Q: What surface of the target does this binder cover?

A: The target is a Micrococcaceae lipoprotein, possibly just one domain of it. The binder covers a largely helical face where many acidic side chains lie beside hydrophobic patches.

Q: The target sequence is: MRVQKKLAVMSIGAAAIFGLTGCGTSLADSCEDFYEFDQEYATEIDRVMSTATSPDASDEDKAKAQDFVQEAREAFEEVVADAEDEEFLSSAGEIPPTYALFERFVEPDMTQEDQMELLQTGGMQSGLEAEAELIELCDAEIN

The starting 77-residue minibinder is: IRLFFIEIIKRVKELYVTFEPDDRSVRSLFRRINRQAFIFSLLFDNGGANEELIEQWAKEFFKLVDQFFDRIKRFLQ

Computed backbone of the complex, before any changes:
Amino acid sequence: MRVQKKLAVMSIGAAAIFGLTGCGTSLADSCEDFYEFDQEYATEIDRVMSTATSPDASDEDKAKAQDFVQEAREAFEEVVADAEDEEFLSSAGEIPPTYALFERFVEPDMTQEDQMELLQTGGMQSGLEAEAELIELCDAEIN
Amino acid sequence: IRLFFIEIIKRVKELYVTFEPDDRSVRSLFRRINRQAFIFSLLFDNGGANEELIEQWAKEFFKLVDQFFDRIKRFLQ
Repeated sequence: MRVQKKLAVMSIGAAAIFGLTGCGTSLADSCEDFYEFDQEYATEIDRVMSTATSPDASDEDKAKAQDFVQEAREAFEEVVADAEDEEFLSSAGEIPPTYALFERFVEPDMTQEDQMELLQTGGMQSGLEAEAELIELCDAEIN
Repeated sequence: IRLFFIEIIKRVKELYVTFEPDDRSVRSLFRRINRQAFIFSLLFDNGGANEELIEQWAKEFFKLVDQFFDRIKRFLQ
């Protein structure tokens, strides 16, 4: 009985015929989703964050930034939820928490001390590093 | 120090405008450089005395700048 188990492992060649391509969201498909997200959200995120952190920013400016960043975070959470590639997920999975920190950064009751404390957290730094890694991965995949 | 980073950002913007790269990775890097530069300006305005934090942030900024220059080279040829 146990001898047949060893032979069955050596017979895996036939099972490899059904390739994994198209079995879900490939790395290439996830990278396309990332670039579509980036095209749609990245510039406007930078604009609303800049407005909301200005010395002249109103509570309305901050609320608009929070709402837009939350919308972007939720959109990227769908990109992460659909992804199956482990290299993509390793970096991309850290991005939504970073956006949550951006949402906190522009809360109307945040003091400058609170904001500086957020900039000192490892979460903002690791999230920014994760974005750089994701861009490198997807450039290599899609070119 | 602050003027040095401003000059680097100016050079990055000049290259981006000059070559108008039709490359999604270059555009994404450009957007991230601008985001990091904005965070850096906040550090100088609110807490520039914290050298460790400035060094951590500057390391990521220069990493993105190096990636940008590496990618933009494809359009110099």

How are candidates judged?

A: Each is compared with the parent, the best design so far. All structures and changes in binding are predictions, not measurements.

Q: What do the binder mutations L42->M, G47->Y and R74->E do?

A: The candidate comes out far behind in the prediction, with no reliable placement on the target. In the parent, L42 rests on target F105, loop residue G47 has no steady contact, and R74 forms a salt bridge with target D139. Repulsion from the glutamate or crowding by the tyrosine could be responsible, but neither is isolated.

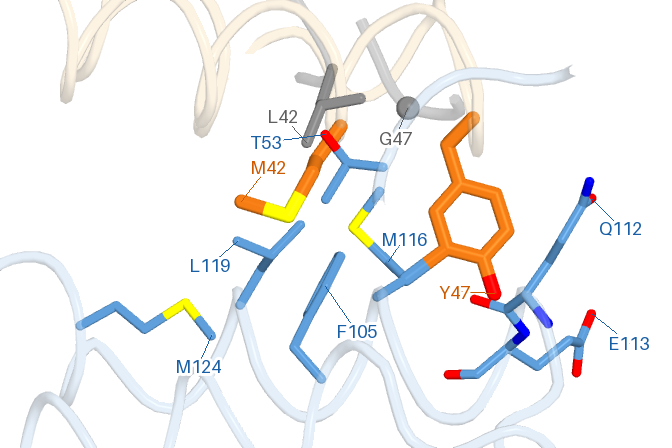
G47->Y and L42->M near target F105, Q112 and M116, with old side chains gray, new ones orange and target residues blue. The close-ups each come from a single predicted structure, whose polar contacts are dashed; the text follows the consensus of the predictions, so the two can differ.

Q: What about D23->N with F38->Y?

A: They come out level with the parent, which stays. N23 removes a negative loop charge near target D139. On binder helix 2, Y38 hydrogen-bonds to target T53 but gives up the phenylalanine's contact with S50. Both look chemically sensible, yet together they bring no predicted gain.

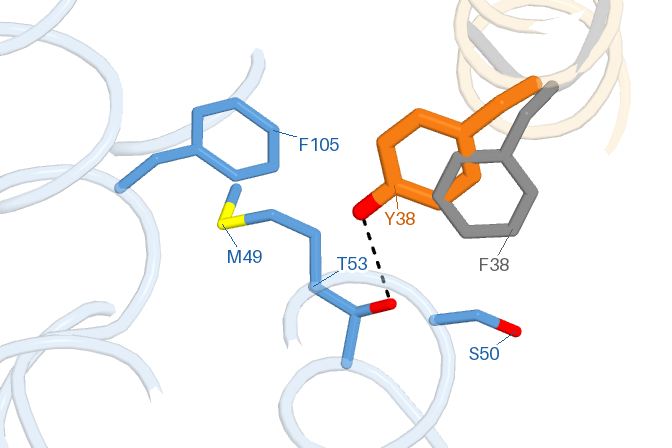
F38->Y beside target M49, S50 and T53.

Q: And R32->Q with L53->A?

A: This pair falls far behind in the prediction, and no trustworthy complex emerges. The parent's R32 forms salt bridges with target D38 and E131, while its L53 lies against target L119 and Q120. Glutamine lacks the charge and alanine the reach, so either loss could matter.

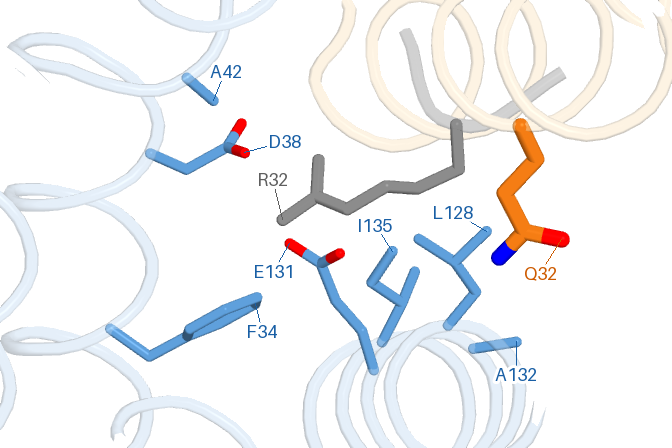
R32->Q among target D38, E131 and I135.

Q: How do S28->A and W57->Y fare?

A: They come out ahead in the prediction, making this the new parent. On binder helix 3, W57 only grazes target Q125, whereas Y57 nestles against L119, M124, Q125 and L128 and hydrogen-bonds to the L119 backbone. Binder A28 loses the serine's hydrogen bond to target D38 but still touches I135. The smaller ring and its hydroxyl plausibly fit better, though the alanine may contribute.

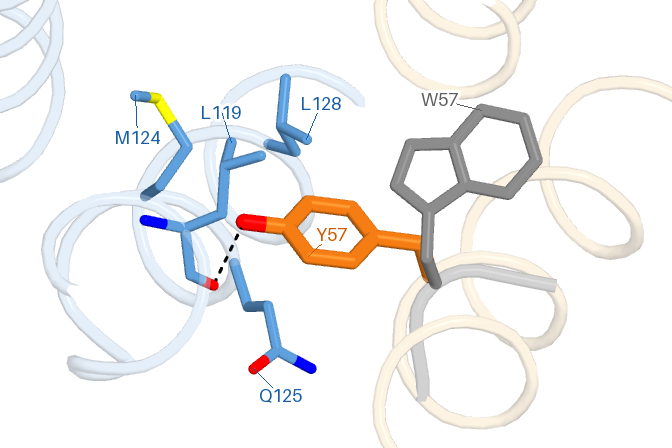
W57->Y beside target L119, M124, Q125 and L128.

Q: On that parent, what do S25->T and N46->D change?

A: The prediction is level, so the candidate is set aside. Binder T25 keeps the hydrogen bond to target D139 and adds others to Y35 and N143. Binder D46 stays against target M116 but leaves Q112. The extra hydrogen bonds yield no net advantage in this pairing.

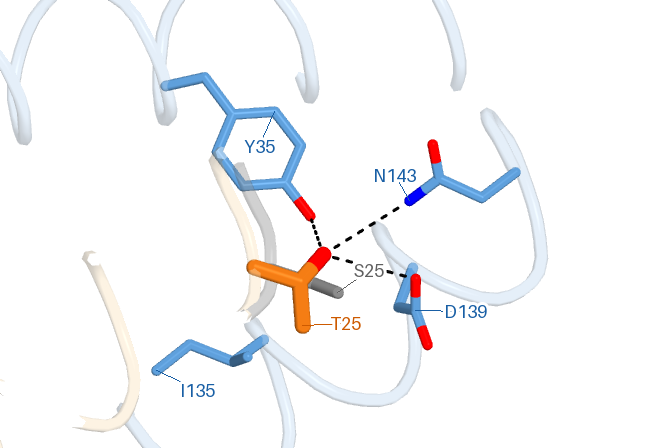
S25->T near target Y35, D139 and N143.

Q: What happens with R27->V, R35->T and R71->K?

A: The candidate draws level, and the parent stays. Binder position 27 only brushes the target either way, and K71 preserves the salt bridge to target D139. T35 still touches target F102 but loses the arginine's bridges to D46 and E131. Those bridges seem dispensable here, perhaps offset by new contacts from binder R31 and N34.

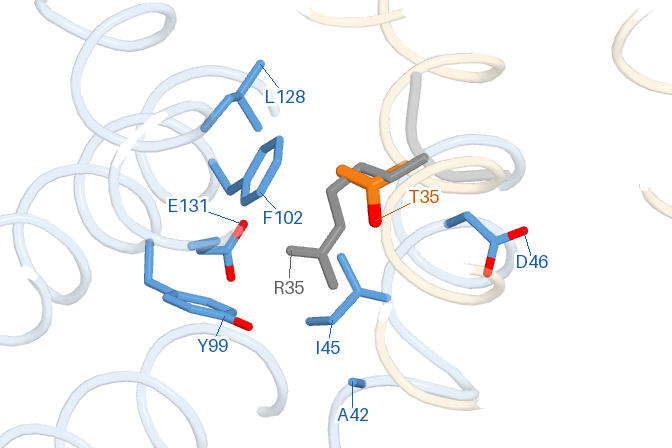
R35->T among target D46, F102 and E131.

Q: What about R32->K and Q56->Y?

A: They come out behind in the prediction. Binder K32 retains the salt bridges to target D38 and E131, but leans on E131 instead of I135. Y56 touches target Q125 as the glutamine does, and elsewhere binder F38 loses target S50. Arginine's broad, flat tip may suit the site better than lysine's, but these modest shifts do not identify the cause.

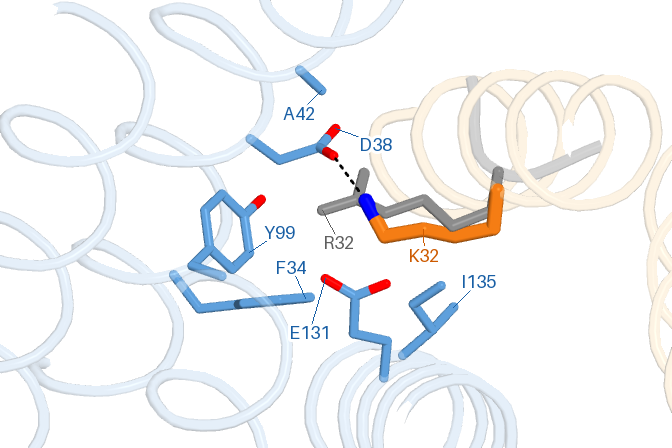
R32->K near target D38, E131 and I135.

Q: And R24->A, N50->S and R74->H?

A: Neither ahead nor behind, so they are not kept. Binder A24 still touches target Y35 but cannot bridge to E32, H74 loses the bridge to target D139, and binder S50 gives up a faint contact with target Q120. These salt bridges appear to contribute little.

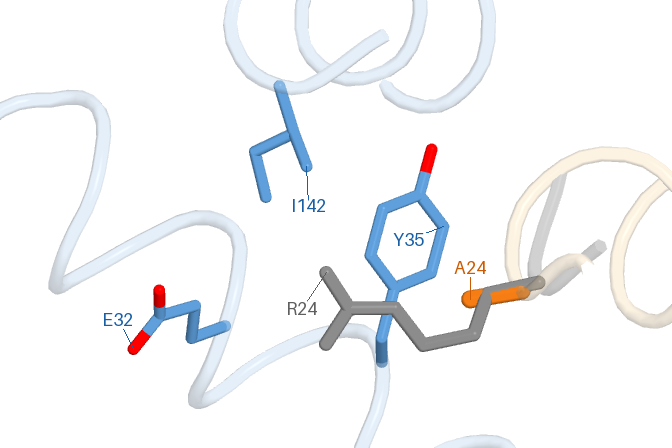
R24->A beside target E32, Y35 and I142.

Q: How does L53->P with R71->K compare?

A: It ties with the parent, which remains. Binder P53 touches target Q120 as the leucine does, and K71 again pairs with target D139. Proline usually disrupts helices, so its tolerance here may reflect a position near the start of helix 3.

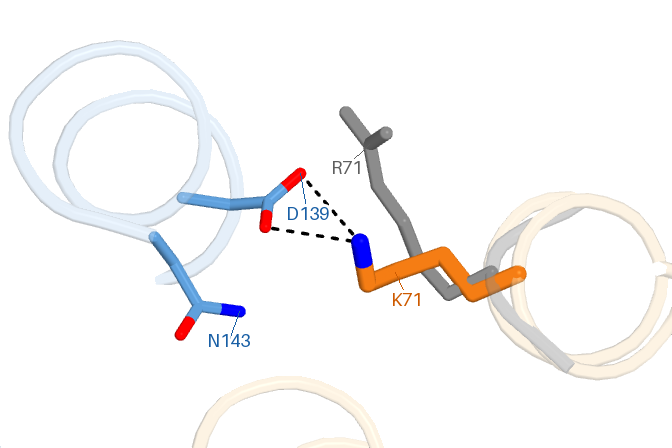
R71->K near target D139 and N143.

Q: What do D23->H, L42->W and E60->R do?

A: They leave the prediction level and are not adopted. Binder W42 reaches beyond target F105 to Q112, Q115, M116 and L119. R60 turns repulsion from target E129 into a salt bridge, and H23 removes the like charge near target D139. Meanwhile binder R31 loses its bridge to target D38, and F38 its contact with target S50, so gains and losses may cancel.

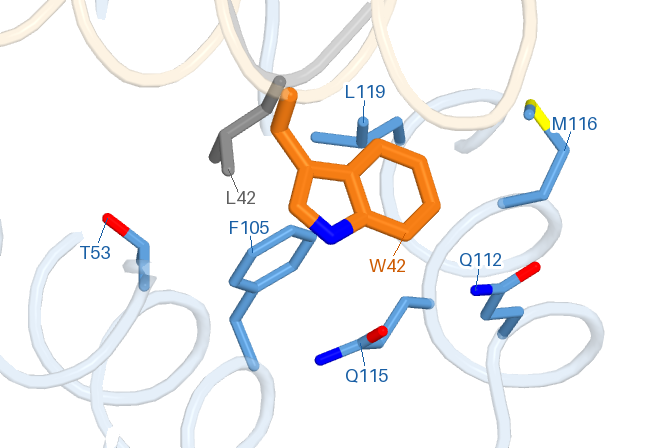
L42->W among target F105, Q112, M116 and L119.

Q: What about R24->L, S25->D and R35->Y?

A: The prediction puts them far behind, without a dependable binding arrangement. The parent's R24 and R35 pair with target acids, and its S25 hydrogen-bonds to target D139. Since alanine at 24 and threonine at 35 are tolerated in separate candidates, losing either charge alone is an unlikely explanation. An aspartate facing target D139, a bulky ring at 35, or the combined charge shift could be the trouble.

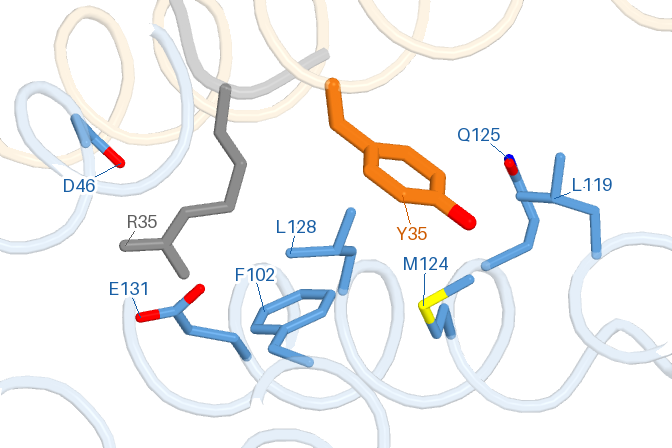
R35->Y near target D46, F102, L128 and E131.

Q: And N34->I with Q67->E?

A: That candidate comes out behind. Binder I34 gains a contact with target D46, but E67 trades a hydrogen bond to the target's A132 backbone for a like charge near E136. Binder R32 also loses its bridge to target D38, and L29 its contact with target I135. Repulsion at 67 is a reasonable suspect, though not an isolated one.

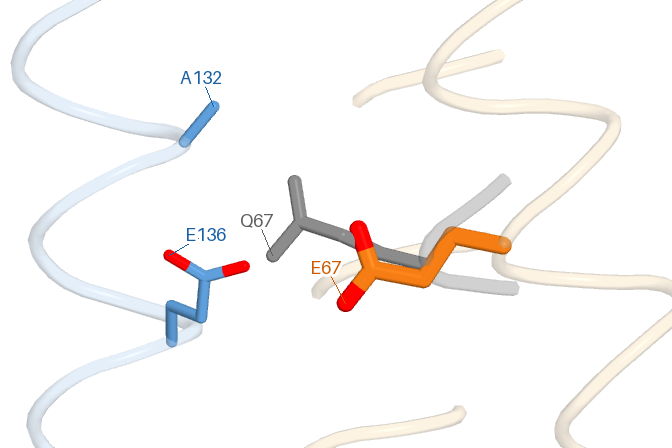
Q67->E beside target A132 and E136.

Q: How do R31->E and E60->D fare?

A: They come out level, leaving the parent unchanged. Binder E31 loses the bridge to target D38 and sits near target D46, yet still touches A42 and hydrogen-bonds to T43. D60 remains close to the like charge of target E129. The contacts do not explain why reversing a charge costs so little.

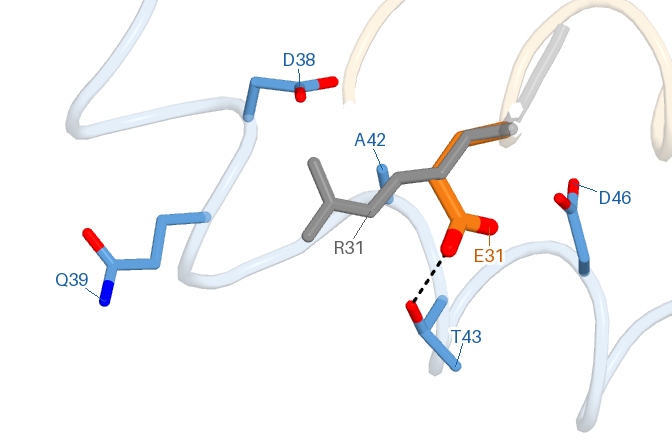
R31->E among target D38, A42, T43 and D46.

Q: What happens with R24->Y, R27->K and L42->D?

A: This candidate lands far behind in the prediction. Binder Y24 lies against target Y35 and Q39 without the bridge to E32, and K27 hardly reaches the target. D42 puts a carboxylate in place of leucine against target F105. Because 24 and 27 tolerate other replacements, the likeliest cost is a charge pressed onto a hydrophobic patch.

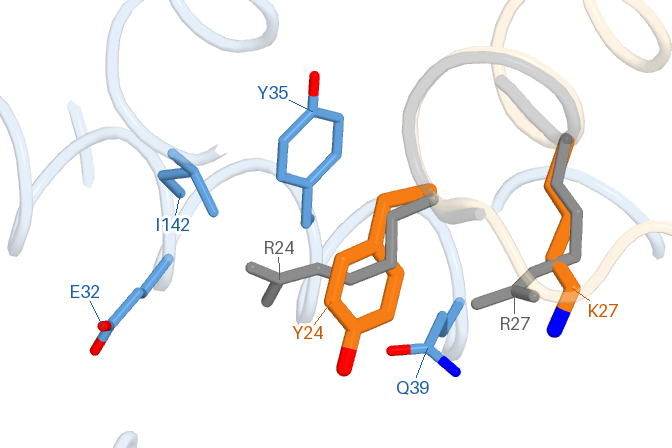
R24->Y and R27->K near target E32, Y35 and Q39.

Q: What about Q56->E, E60->K and R74->Q?

A: The result is a tie, and the parent stands. Binder K60 bridges to target E129 and touches Q125, while E56 and Q74 lose steady contact. Binder Y57 also loses packing against target L119 and M124. Again, a candidate that matches the charge of target E129 shows no overall predicted gain.

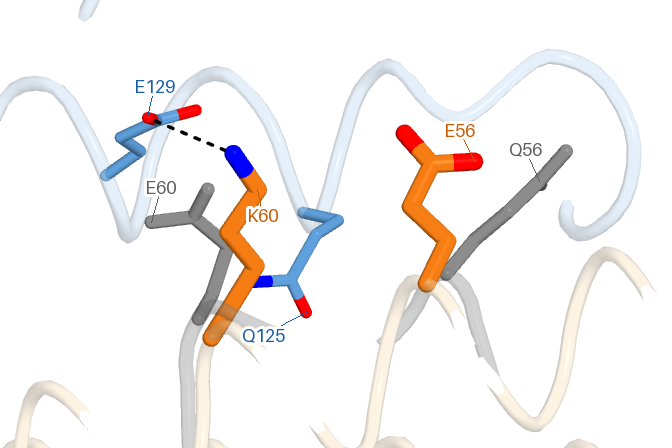
E60->K and Q56->E beside target Q125 and E129.

Q: And I39->L, N46->D and Q67->L?

A: These come out ahead in the prediction and are kept. Binder L39 holds the isoleucine's contact with target L119 and also reaches M124. L67 gives up the hydrogen bond to the target's A132 backbone and rests against E136, with no charge to repel it. Binder D46 keeps target M116 but not Q112, and binder R35 loses its bridge to target D46. N46->D also appears in a level candidate, so one or both leucines probably supply the gain.

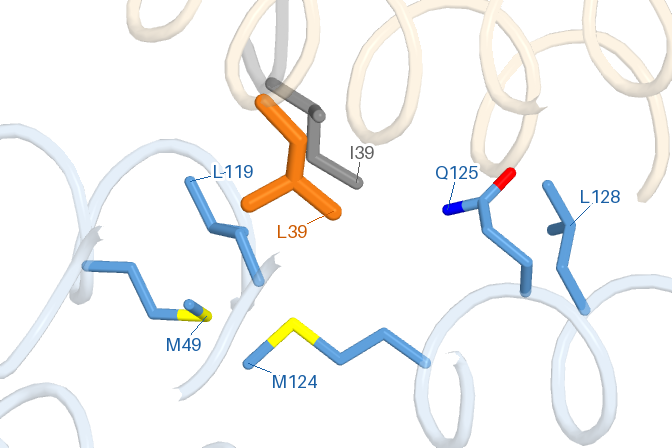
I39->L near target M49, L119 and M124.

Q: Which design is best overall?

A: The one carrying S28->A, I39->L, N46->D, W57->Y and Q67->L. It comes out far ahead of the start in predicted binding, with a confidently modelled interface.

Its sequence is: IRLFFIEIIKRVKELYVTFEPDDRSVRALFRRINRQAFLFSLLFDDGGANEELIEQYAKEFFKLVDLFFDRIKRFLQ

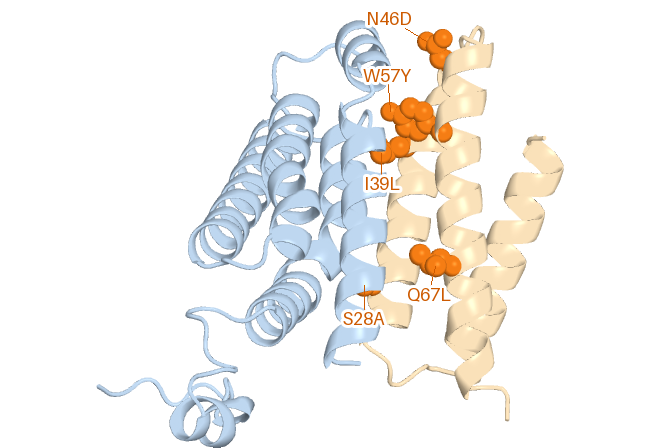
The whole final complex, with the target pale blue, the binder pale orange and side chains that differ from the start as orange spheres.

Q: What does this target want from a binder?

A: The predictions favor hydrophobic packing from helices 2 and 3, alongside positive charge facing the target's acids. Binder L39, L42 and L43 cover the patch of target F105, M116, L119 and M124, where Y57 adds packing and a backbone hydrogen bond. Binder A28 and L29 meet target I135, and an uncharged L67 lies against target E136. Arginine at 32, between target D38 and E131, looks worth keeping, since both candidates replacing it fall behind.

Binder charges at 24, 31, 35, 60 and 74 seem more negotiable, and extra polar contacts need not improve predicted binding. The predictions argue against acids at 25, 42 and 67, and perhaps tyrosine at 35 or 47. Each of these preferences is an inference from mutations made in combination.